# Mutating a minibinder against an Arabidopsis TFIIS N-terminal domain

This site posed the problem of covering a greasy helical surface bordered by charges. The target, a TFIIS N-terminal domain-containing protein from Arabidopsis, offered aliphatic and aromatic side chains alongside arginines, lysines and acids. All structures and binding outcomes here were computed, and none was measured experimentally.

Target sequence: MQKQEFLELFKAAQRAAKYASDENSPEVSRCIQFVKRLKEAPASLDCDVVVNTNSIGNGIRFLRDHKNPLIRSEAELLSDLWLKYLYATGRKQKSTDSV

Starting 78-residue binder: PSIEERAKELAKELGYSEEIMKIILIFGKSLPFNILAKFVKENAGKEVTKKDLLDFYKKNDPNFKKQEKKYRKILGLN

Modelled complex:
Amino acid sequence: MQKQEFLELFKAAQRAAKYASDENSPEVSRCIQFVKRLKEAPASLDCDVVVNTNSIGNGIRFLRDHKNPLIRSEAELLSDLWLKYLYATGRKQKSTDSV
Amino acid sequence: PSIEERAKELAKELGYSEEIMKIILIFGKSLPFNILAKFVKENAGKEVTKKDLLDFYKKNDPNFKKQEKKYRKILGLN
């Protein structure tokens, strides 16, 4: 998955969420499907876009604050995964640098 | 799962305390996540404090002056 594909997928998730309600619906299912695909992105790509792209930072907040509990839960899992990737990447870089 | 439960699980995988991990999750919910992301990466493997997180946002968040009281409240700092 390339950066442009990641950004388009994240935009698609936000659009689906915008039209979703607190009820189960095709828009909810599409949003969750897109978020699950974002979790499949390489860790290095996730770390780069999350740190350097304000629209990702704002968009993940929109999803995590969504009225639909399934969308909120899936968005929280994605952001938790990002924290794990960020920490692991930082540990690897510090280990290399401090040698 | 609650923020407390998520903080406990993440603390097992990351080197931050449960208290700090809970604060990180609260910041990620409400505040600029890209700055939080940078903090987590740059401070991986280090012991960190609430003051360290506040100081990082002071240095990196262009809106810090407007938001400082909110950040201090979330951190439990005066």
């Amino acid at each position: 998955m390339q950066k442009q594909e990641f950004l388009e997928l994240f935009k698609a998730a936000q659009r689906a969420a915008k039209y979703a309600s607190d009820e189960n619906s095709p828009e909810v299912s599409r949003c969750i499907q897109f978020v699950k695909r974002l979790k499949e992105a390489p860790a290095s790509l996730d770390c780069d876009v999350v740190v350097n792209t304000n629209s990702i930072g704002n968009g993940i907040r929109f999803l995590r604050d969504h009225k639909n509990p399934l969308i909120r839960s899936e968005a929280e899992l994605l952001s938790d995964l990002w924290l794990k990737y960020l920490y692991a990447t930082g540990r690897k870089q510090k280990s290399t640098d401090s040698v | 799962p609650s923020i407390e439960e998520r903080a406990k699980e993440l603390a097992k995988e990351l080197g931050y305390s449960e208290e700090i991990m809970k604060i990180i999750l609260i910041f990620g919910k409400s505040l600029p996540f890209n700055i939080l992301a940078k903090f987590v990466k740059e401070n991986a493997g280090k012991e960190v404090t609430k003051k360290d997180l506040l100081d990082f946002y002071k240095k990196n968040d262009p809106n810090f002056k407007k938001q400082e009281k909110k950040y201090r409240k979330i951190l439990g700092l005066n």

The binder's helix 3 lay across target V50, V51, W82, L83 and L86, and the following loop met target Y87. Helix 1 faced target E76, D80 and K84. Each candidate was made from the current lead, initially this design, and its mutations were carried forward only if it improved on that lead.

## L36->I/A44->E/L53->I

The L36->I/A44->E/L53->I candidate was expected to bind far less tightly than the current lead. Binder A44, in the loop after helix 3, had nestled against target Y87, G90 and R91. Glutamate held only Y87, adding a hydrogen bond, and the pose shifted. Neither 36 nor 53 steadily touched the target, although they could have affected the fold.

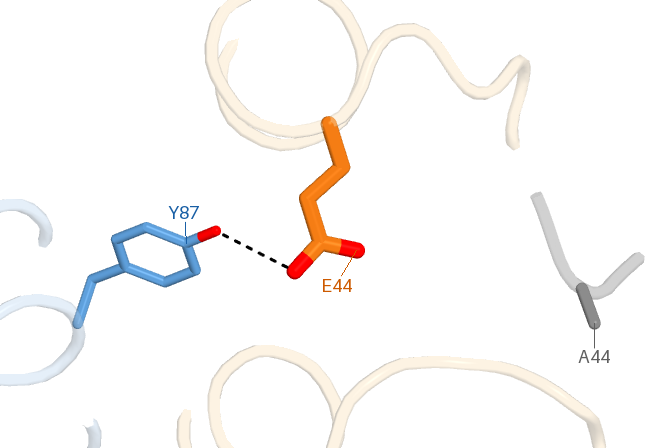
A44->E near target Y87, with the old binder overlaid on the new pose, the old side chain gray, the new orange and target residues blue. Dashes in these pictures mark polar contacts in a single prediction; the text counts only contacts that most of the models share.

## K29->A/N34->D/K41->F

For K29->A/N34->D/K41->F, the predicted verdict was neutral. On helix 3, F41 extended the lysine's contact with target L86 to T89, G90 and Q93. However, D34 lost the hydrogen bond to target N54, and A29, on helix 2, only grazed target R64. Gains and losses may have cancelled.

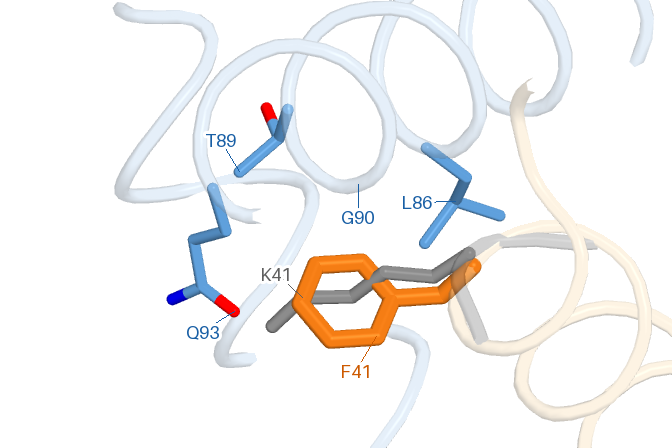
K41->F beside target L86, T89, G90 and Q93.

## L31->I/K41->R/E42->D

Modelled binding, given L31->I/K41->R/E42->D, stayed about level. R41 added target V51 to its L86 contact, while loop residue I31 and helix 3 residue D42 made backbone hydrogen bonds to target R61 and K94. These conservative changes brought no evident net benefit.

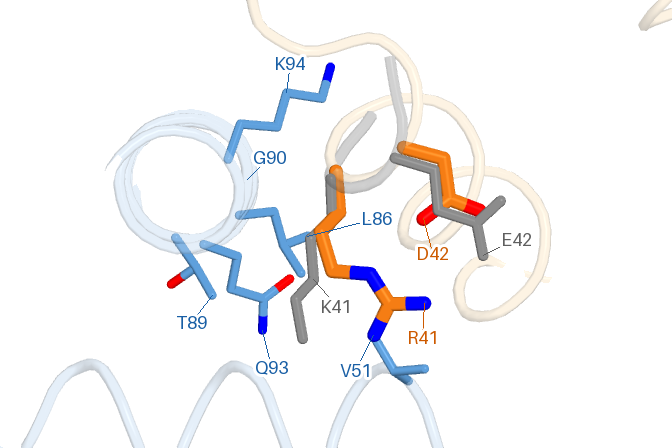
K41->R/E42->D near target V51, L86 and K94.

## S30->T/A37->D/E42->V

Introducing S30->T/A37->D/E42->V greatly decreased predicted affinity, and no reliable pose emerged. Binder S30 and E42 had been peripheral, but A37, on helix 3, sat against target V51 and L86. Burying a carboxylate between those hydrocarbons seemed the likeliest cost.

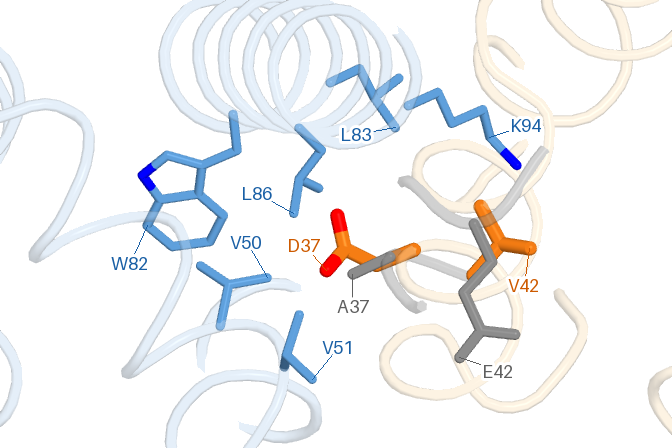
A37->D/E42->V overlaid on the earlier pose, near target V51, L86 and K94.

## A37->L/K38->S/A44->E

The A37->L/K38->S/A44->E candidate was predicted to bind much more weakly, and could not be placed with confidence. Serine shortened a side chain that had rested on target V51, while both interface alanines grew. Leucine is nonpolar, so room may have mattered at 37 as well as charge, though A44->E confounded that reading.

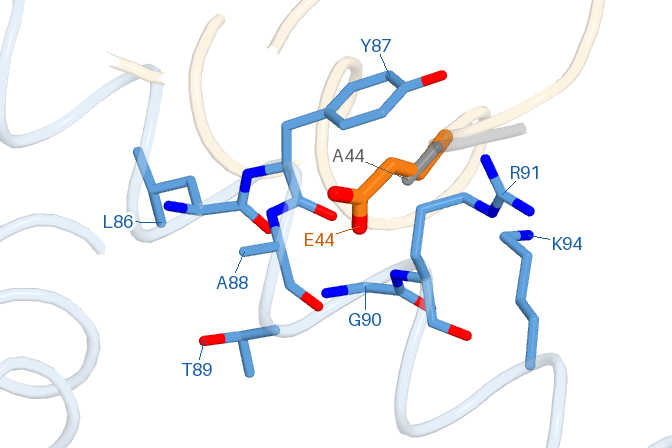
A44->E overlaid on the earlier pose, near target Y87, G90 and R91.

## L10->Y/K41->L/A44->Y

With L10->Y/K41->L/A44->Y, the computed verdict was unfavorable. Y10, on helix 1, still lay against target D80 and K84, and L41 reached V51, L86 and T89. Y44 lost target R91, which bonded to the backbone at binder L14 instead. Binder R6, E13 and G28 all lost contacts, suggesting that the larger rings had disturbed the fit.

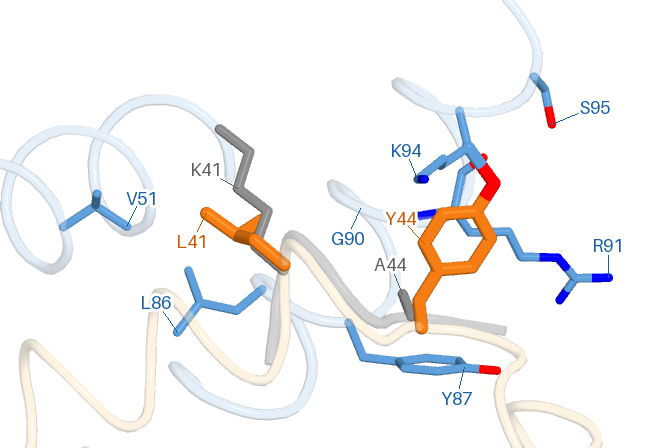
A44->Y/K41->L among target V51, L86, Y87 and G90.

## N34->E/K41->R/A44->P

Predicted binding fell steeply with N34->E/K41->R/A44->P, leaving no trustworthy pose. Arginine at 41 had already appeared in a neutral candidate. Suspicion therefore fell on glutamate replacing the partner of target N54, or on proline constraining the loop beside target Y87.

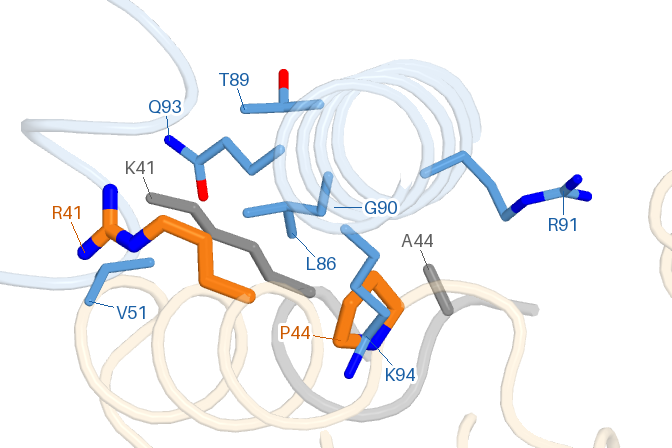
A44->P/K41->R overlaid on the earlier pose, near target L86, G90 and R91.

## L10->V/L31->Q/A44->L

Introducing L10->V/L31->Q/A44->L sharply lowered modelled affinity, and the binder's position became uncertain. Binder L31 had only brushed target R61. More plausibly, valine reached less well toward target D80 and K84, or leucine crowded the space that A44 had occupied over target G90.

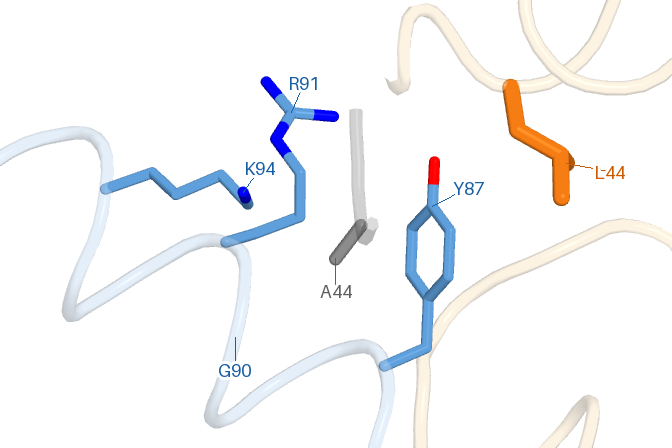
A44->L overlaid on the earlier pose, near target Y87, G90 and R91.

## L10->I/K29->A/A44->V

The L10->I/K29->A/A44->V candidate was expected to bind far more weakly. I10 and V44 kept their predecessors' partners, and A29 merely skimmed target R64 and its neighbors. Yet binder V40 lost target L86, and G45 lost its backbone hydrogen bond to Y87. Even valine's modest bulk may have pried the loop away.

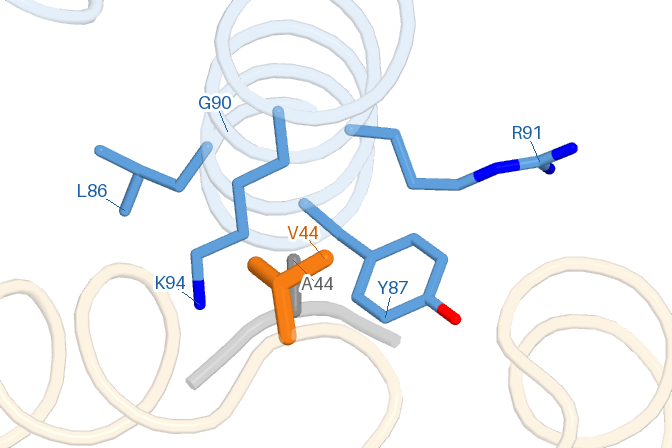
A44->V against target Y87, G90 and R91.

## R6->K/L10->I/E13->P

The predicted verdict on R6->K/L10->I/E13->P, all in helix 1, was unfavorable. K6 preserved the salt bridges to target E76 and D80 but no longer packed against E76, while I10 kept leucine's contacts. P13 gave up both packing and a salt bridge with target K84, and proline may also have strained the helix.

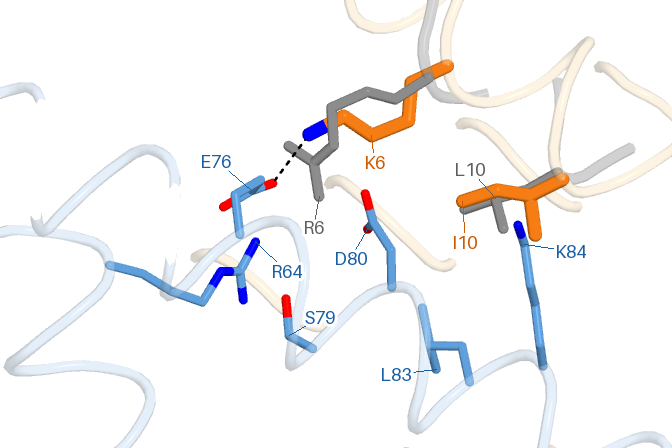
R6->K/L10->I facing target E76, D80 and K84.

## R6->E/E42->M/G45->Q

Computed binding, given R6->E/E42->M/G45->Q, dropped heavily, with no dependable pose. Binder E42 had hardly met the target, but reversing the charge at 6 would set an acid against target E76 and D80. Replacing G45 might also have distorted the loop bonded to target Y87.

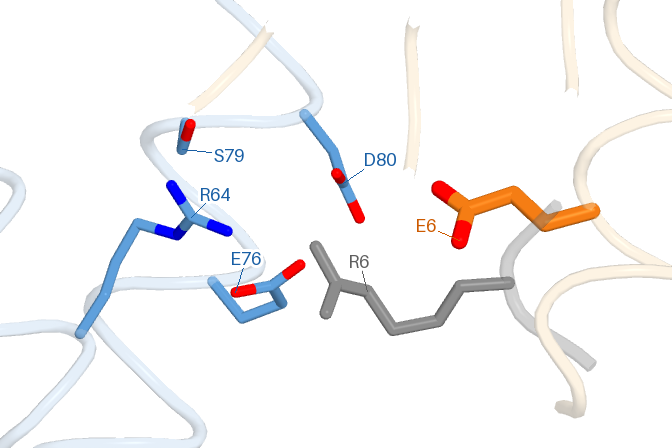
R6->E near target R64, E76 and D80.

## E13->A/L14->K/L31->M

Introducing E13->A/L14->K/L31->M decreased predicted affinity. A13 lost target K84, as did K14 in the adjoining loop, despite its hydrogen bonds to Y87 and the L83 backbone. M31 remained marginal at target R61. Uncovering K84 while placing another positive charge nearby offered a plausible explanation.

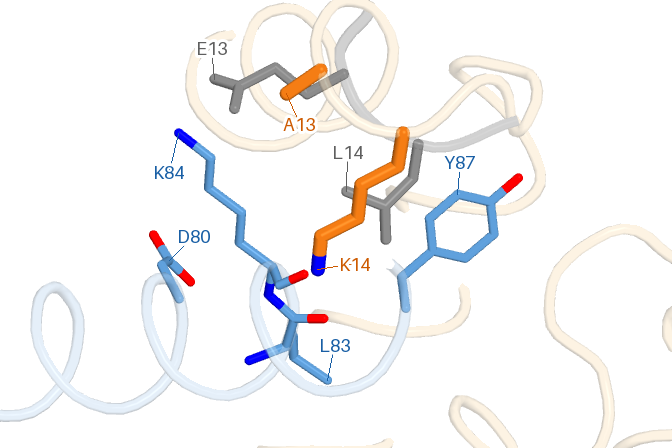
L14->K/E13->A near target L83, K84 and Y87.

## L10->Q/L14->V/G45->P

The L10->Q/L14->V/G45->P candidate was predicted to bind less tightly. Q10 traded packing for a hydrogen bond to the target D80 backbone, and V14 kept Y87 and bonded to R91 but lost K84. P45 rested on target R91 and K94, without glycine's bond to Y87. The new contacts apparently did not repay those losses.

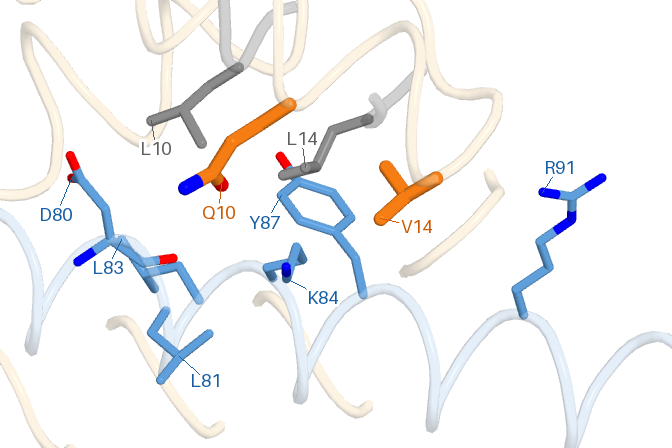
L10->Q/L14->V near target D80, K84, Y87 and R91.

## L25->A/G28->F/K46->R

For L25->A/G28->F/K46->R, the modelled verdict was unfavorable. On helix 2, A25 lost leucine's faint contacts, while F28 leaned on target R64 and L83 but lacked glycine's backbone bond to R64. R46, in the loop, kept a positive charge near target K94. The contacts did not single out a cause.

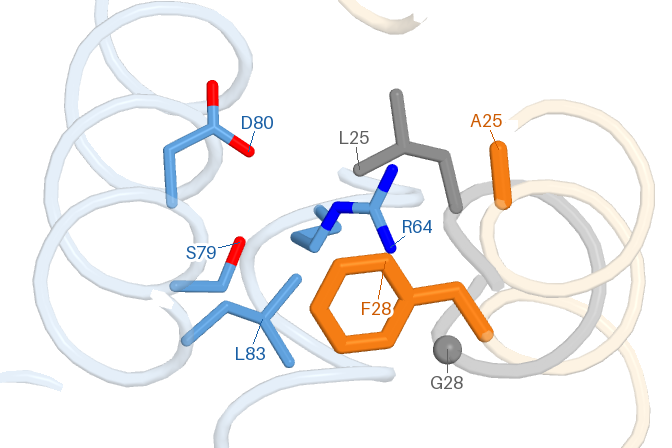
G28->F/L25->A near target R64, D80 and L83.

## S30->Y/V40->I/K41->I

Predicted binding rose with S30->Y/V40->I/K41->I, and this candidate became the current lead. On helix 3, I40 added target L83 to valine's contacts with L86 and Y87, while I41 put an uncharged side chain on L86. Y30, like serine, only grazed target R61. Better nonpolar coverage was a reasonable inference, though no mutation was tested alone.

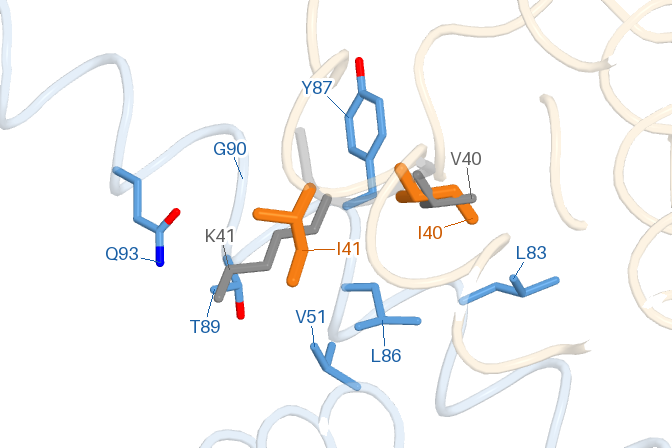
K41->I/V40->I against target L83, L86 and Y87.

## E13->D/F33->M/N34->F

Introducing E13->D/F33->M/N34->F lowered computed affinity. D13 retained the salt bridge to target K84. On helix 3, M33 kept target V50 and W82 but lost the ring's contacts with S79 and L83, and F34 touched N54 without hydrogen bonding. Methionine probably filled this hydrophobic patch less completely.

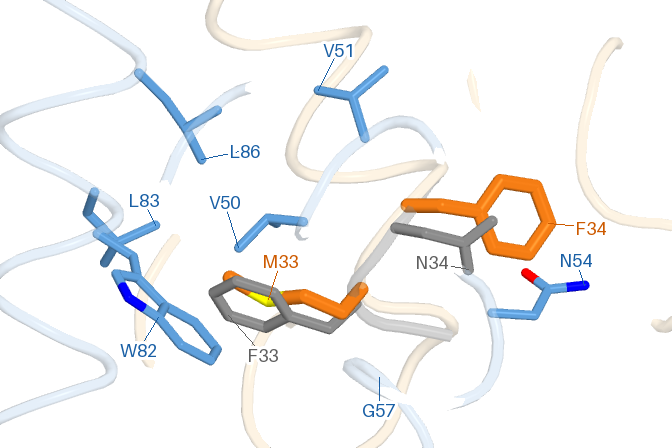
F33->M/N34->F near target V50, N54, W82 and L83.

## E13->Y/G28->Q/K29->A

The E13->Y/G28->Q/K29->A candidate was expected to bind more tightly, and it became the current lead. Y13 lay against target K84 without the salt bridge, so that charge pair was dispensable here. Q28 exchanged the backbone bond to target R64 for packing on L83, and A29 made a backbone bond to R61.

Binder L14 also reached L83, while F33 gained target G57 and L86 and released S79. Since K29->A had appeared in neutral and much weaker candidates, the gain probably depended on its companions.

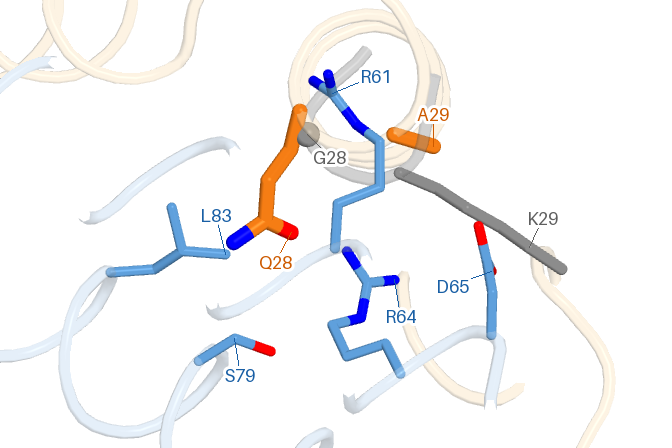
G28->Q/K29->A near target R61, R64 and L83.

## Y13->L/Q28->N/F33->V

The predicted verdict on Y13->L/Q28->N/F33->V was strongly unfavorable. L13 still touched target K84, but the shorter N28 left L83 and hydrogen bonded to S79. V33 kept only target G57, abandoning V50, W82, L83 and L86. Losing the ring from that patch was probably the main cost.

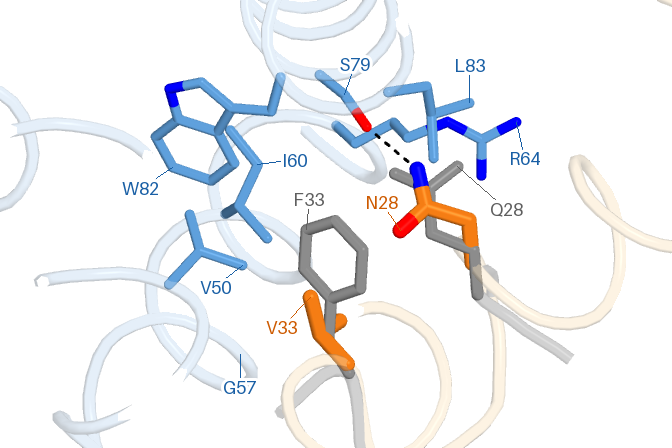
F33->V/Q28->N near target V50, G57, S79, W82 and L83.

## The final design and what the target wants

The best design overall carried E13->Y/G28->Q/K29->A/S30->Y/V40->I/K41->I. It was predicted to bind far better than the start, with a confidently modelled interface.

Final sequence: PSIEERAKELAKYLGYSEEIMKIILIFQAYLPFNILAKFIIENAGKEVTKKDLLDFYKKNDPNFKKQEKKYRKILGLN

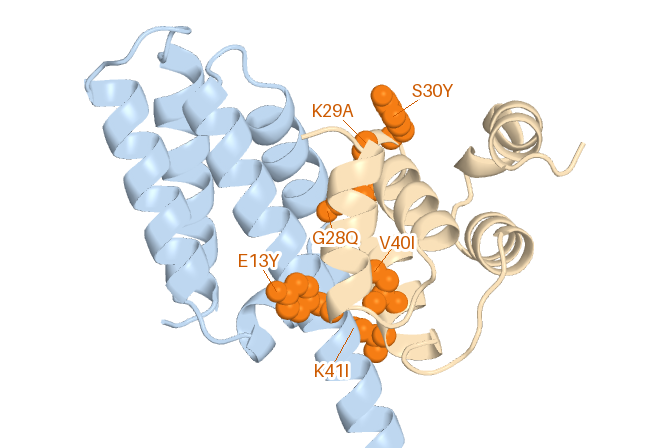
The final complex, with the target pale blue, the binder pale orange and side chains differing from the start as orange spheres.

Because mutations always came in groups, preferences at single positions remained inferences. The predictions favored a nonpolar center: phenylalanine at binder 33 over target V50, W82, L83 and L86, and isoleucines at 40 and 41 against L86. Around it they favored leucines at 10 and 14 and tyrosine at 13 along target K84, glutamine at 28 on L83, and a positive charge at 6 facing E76 and D80.

The close approaches appeared to need small residues: alanine at binder 37 against target V51 and L86, alanine at 44 over G90, and glycine at 45 bonding to Y87. The predictions argued against enlarging any of these, replacing the ring at 33 with a smaller side chain, or putting an acid at 6 or 37.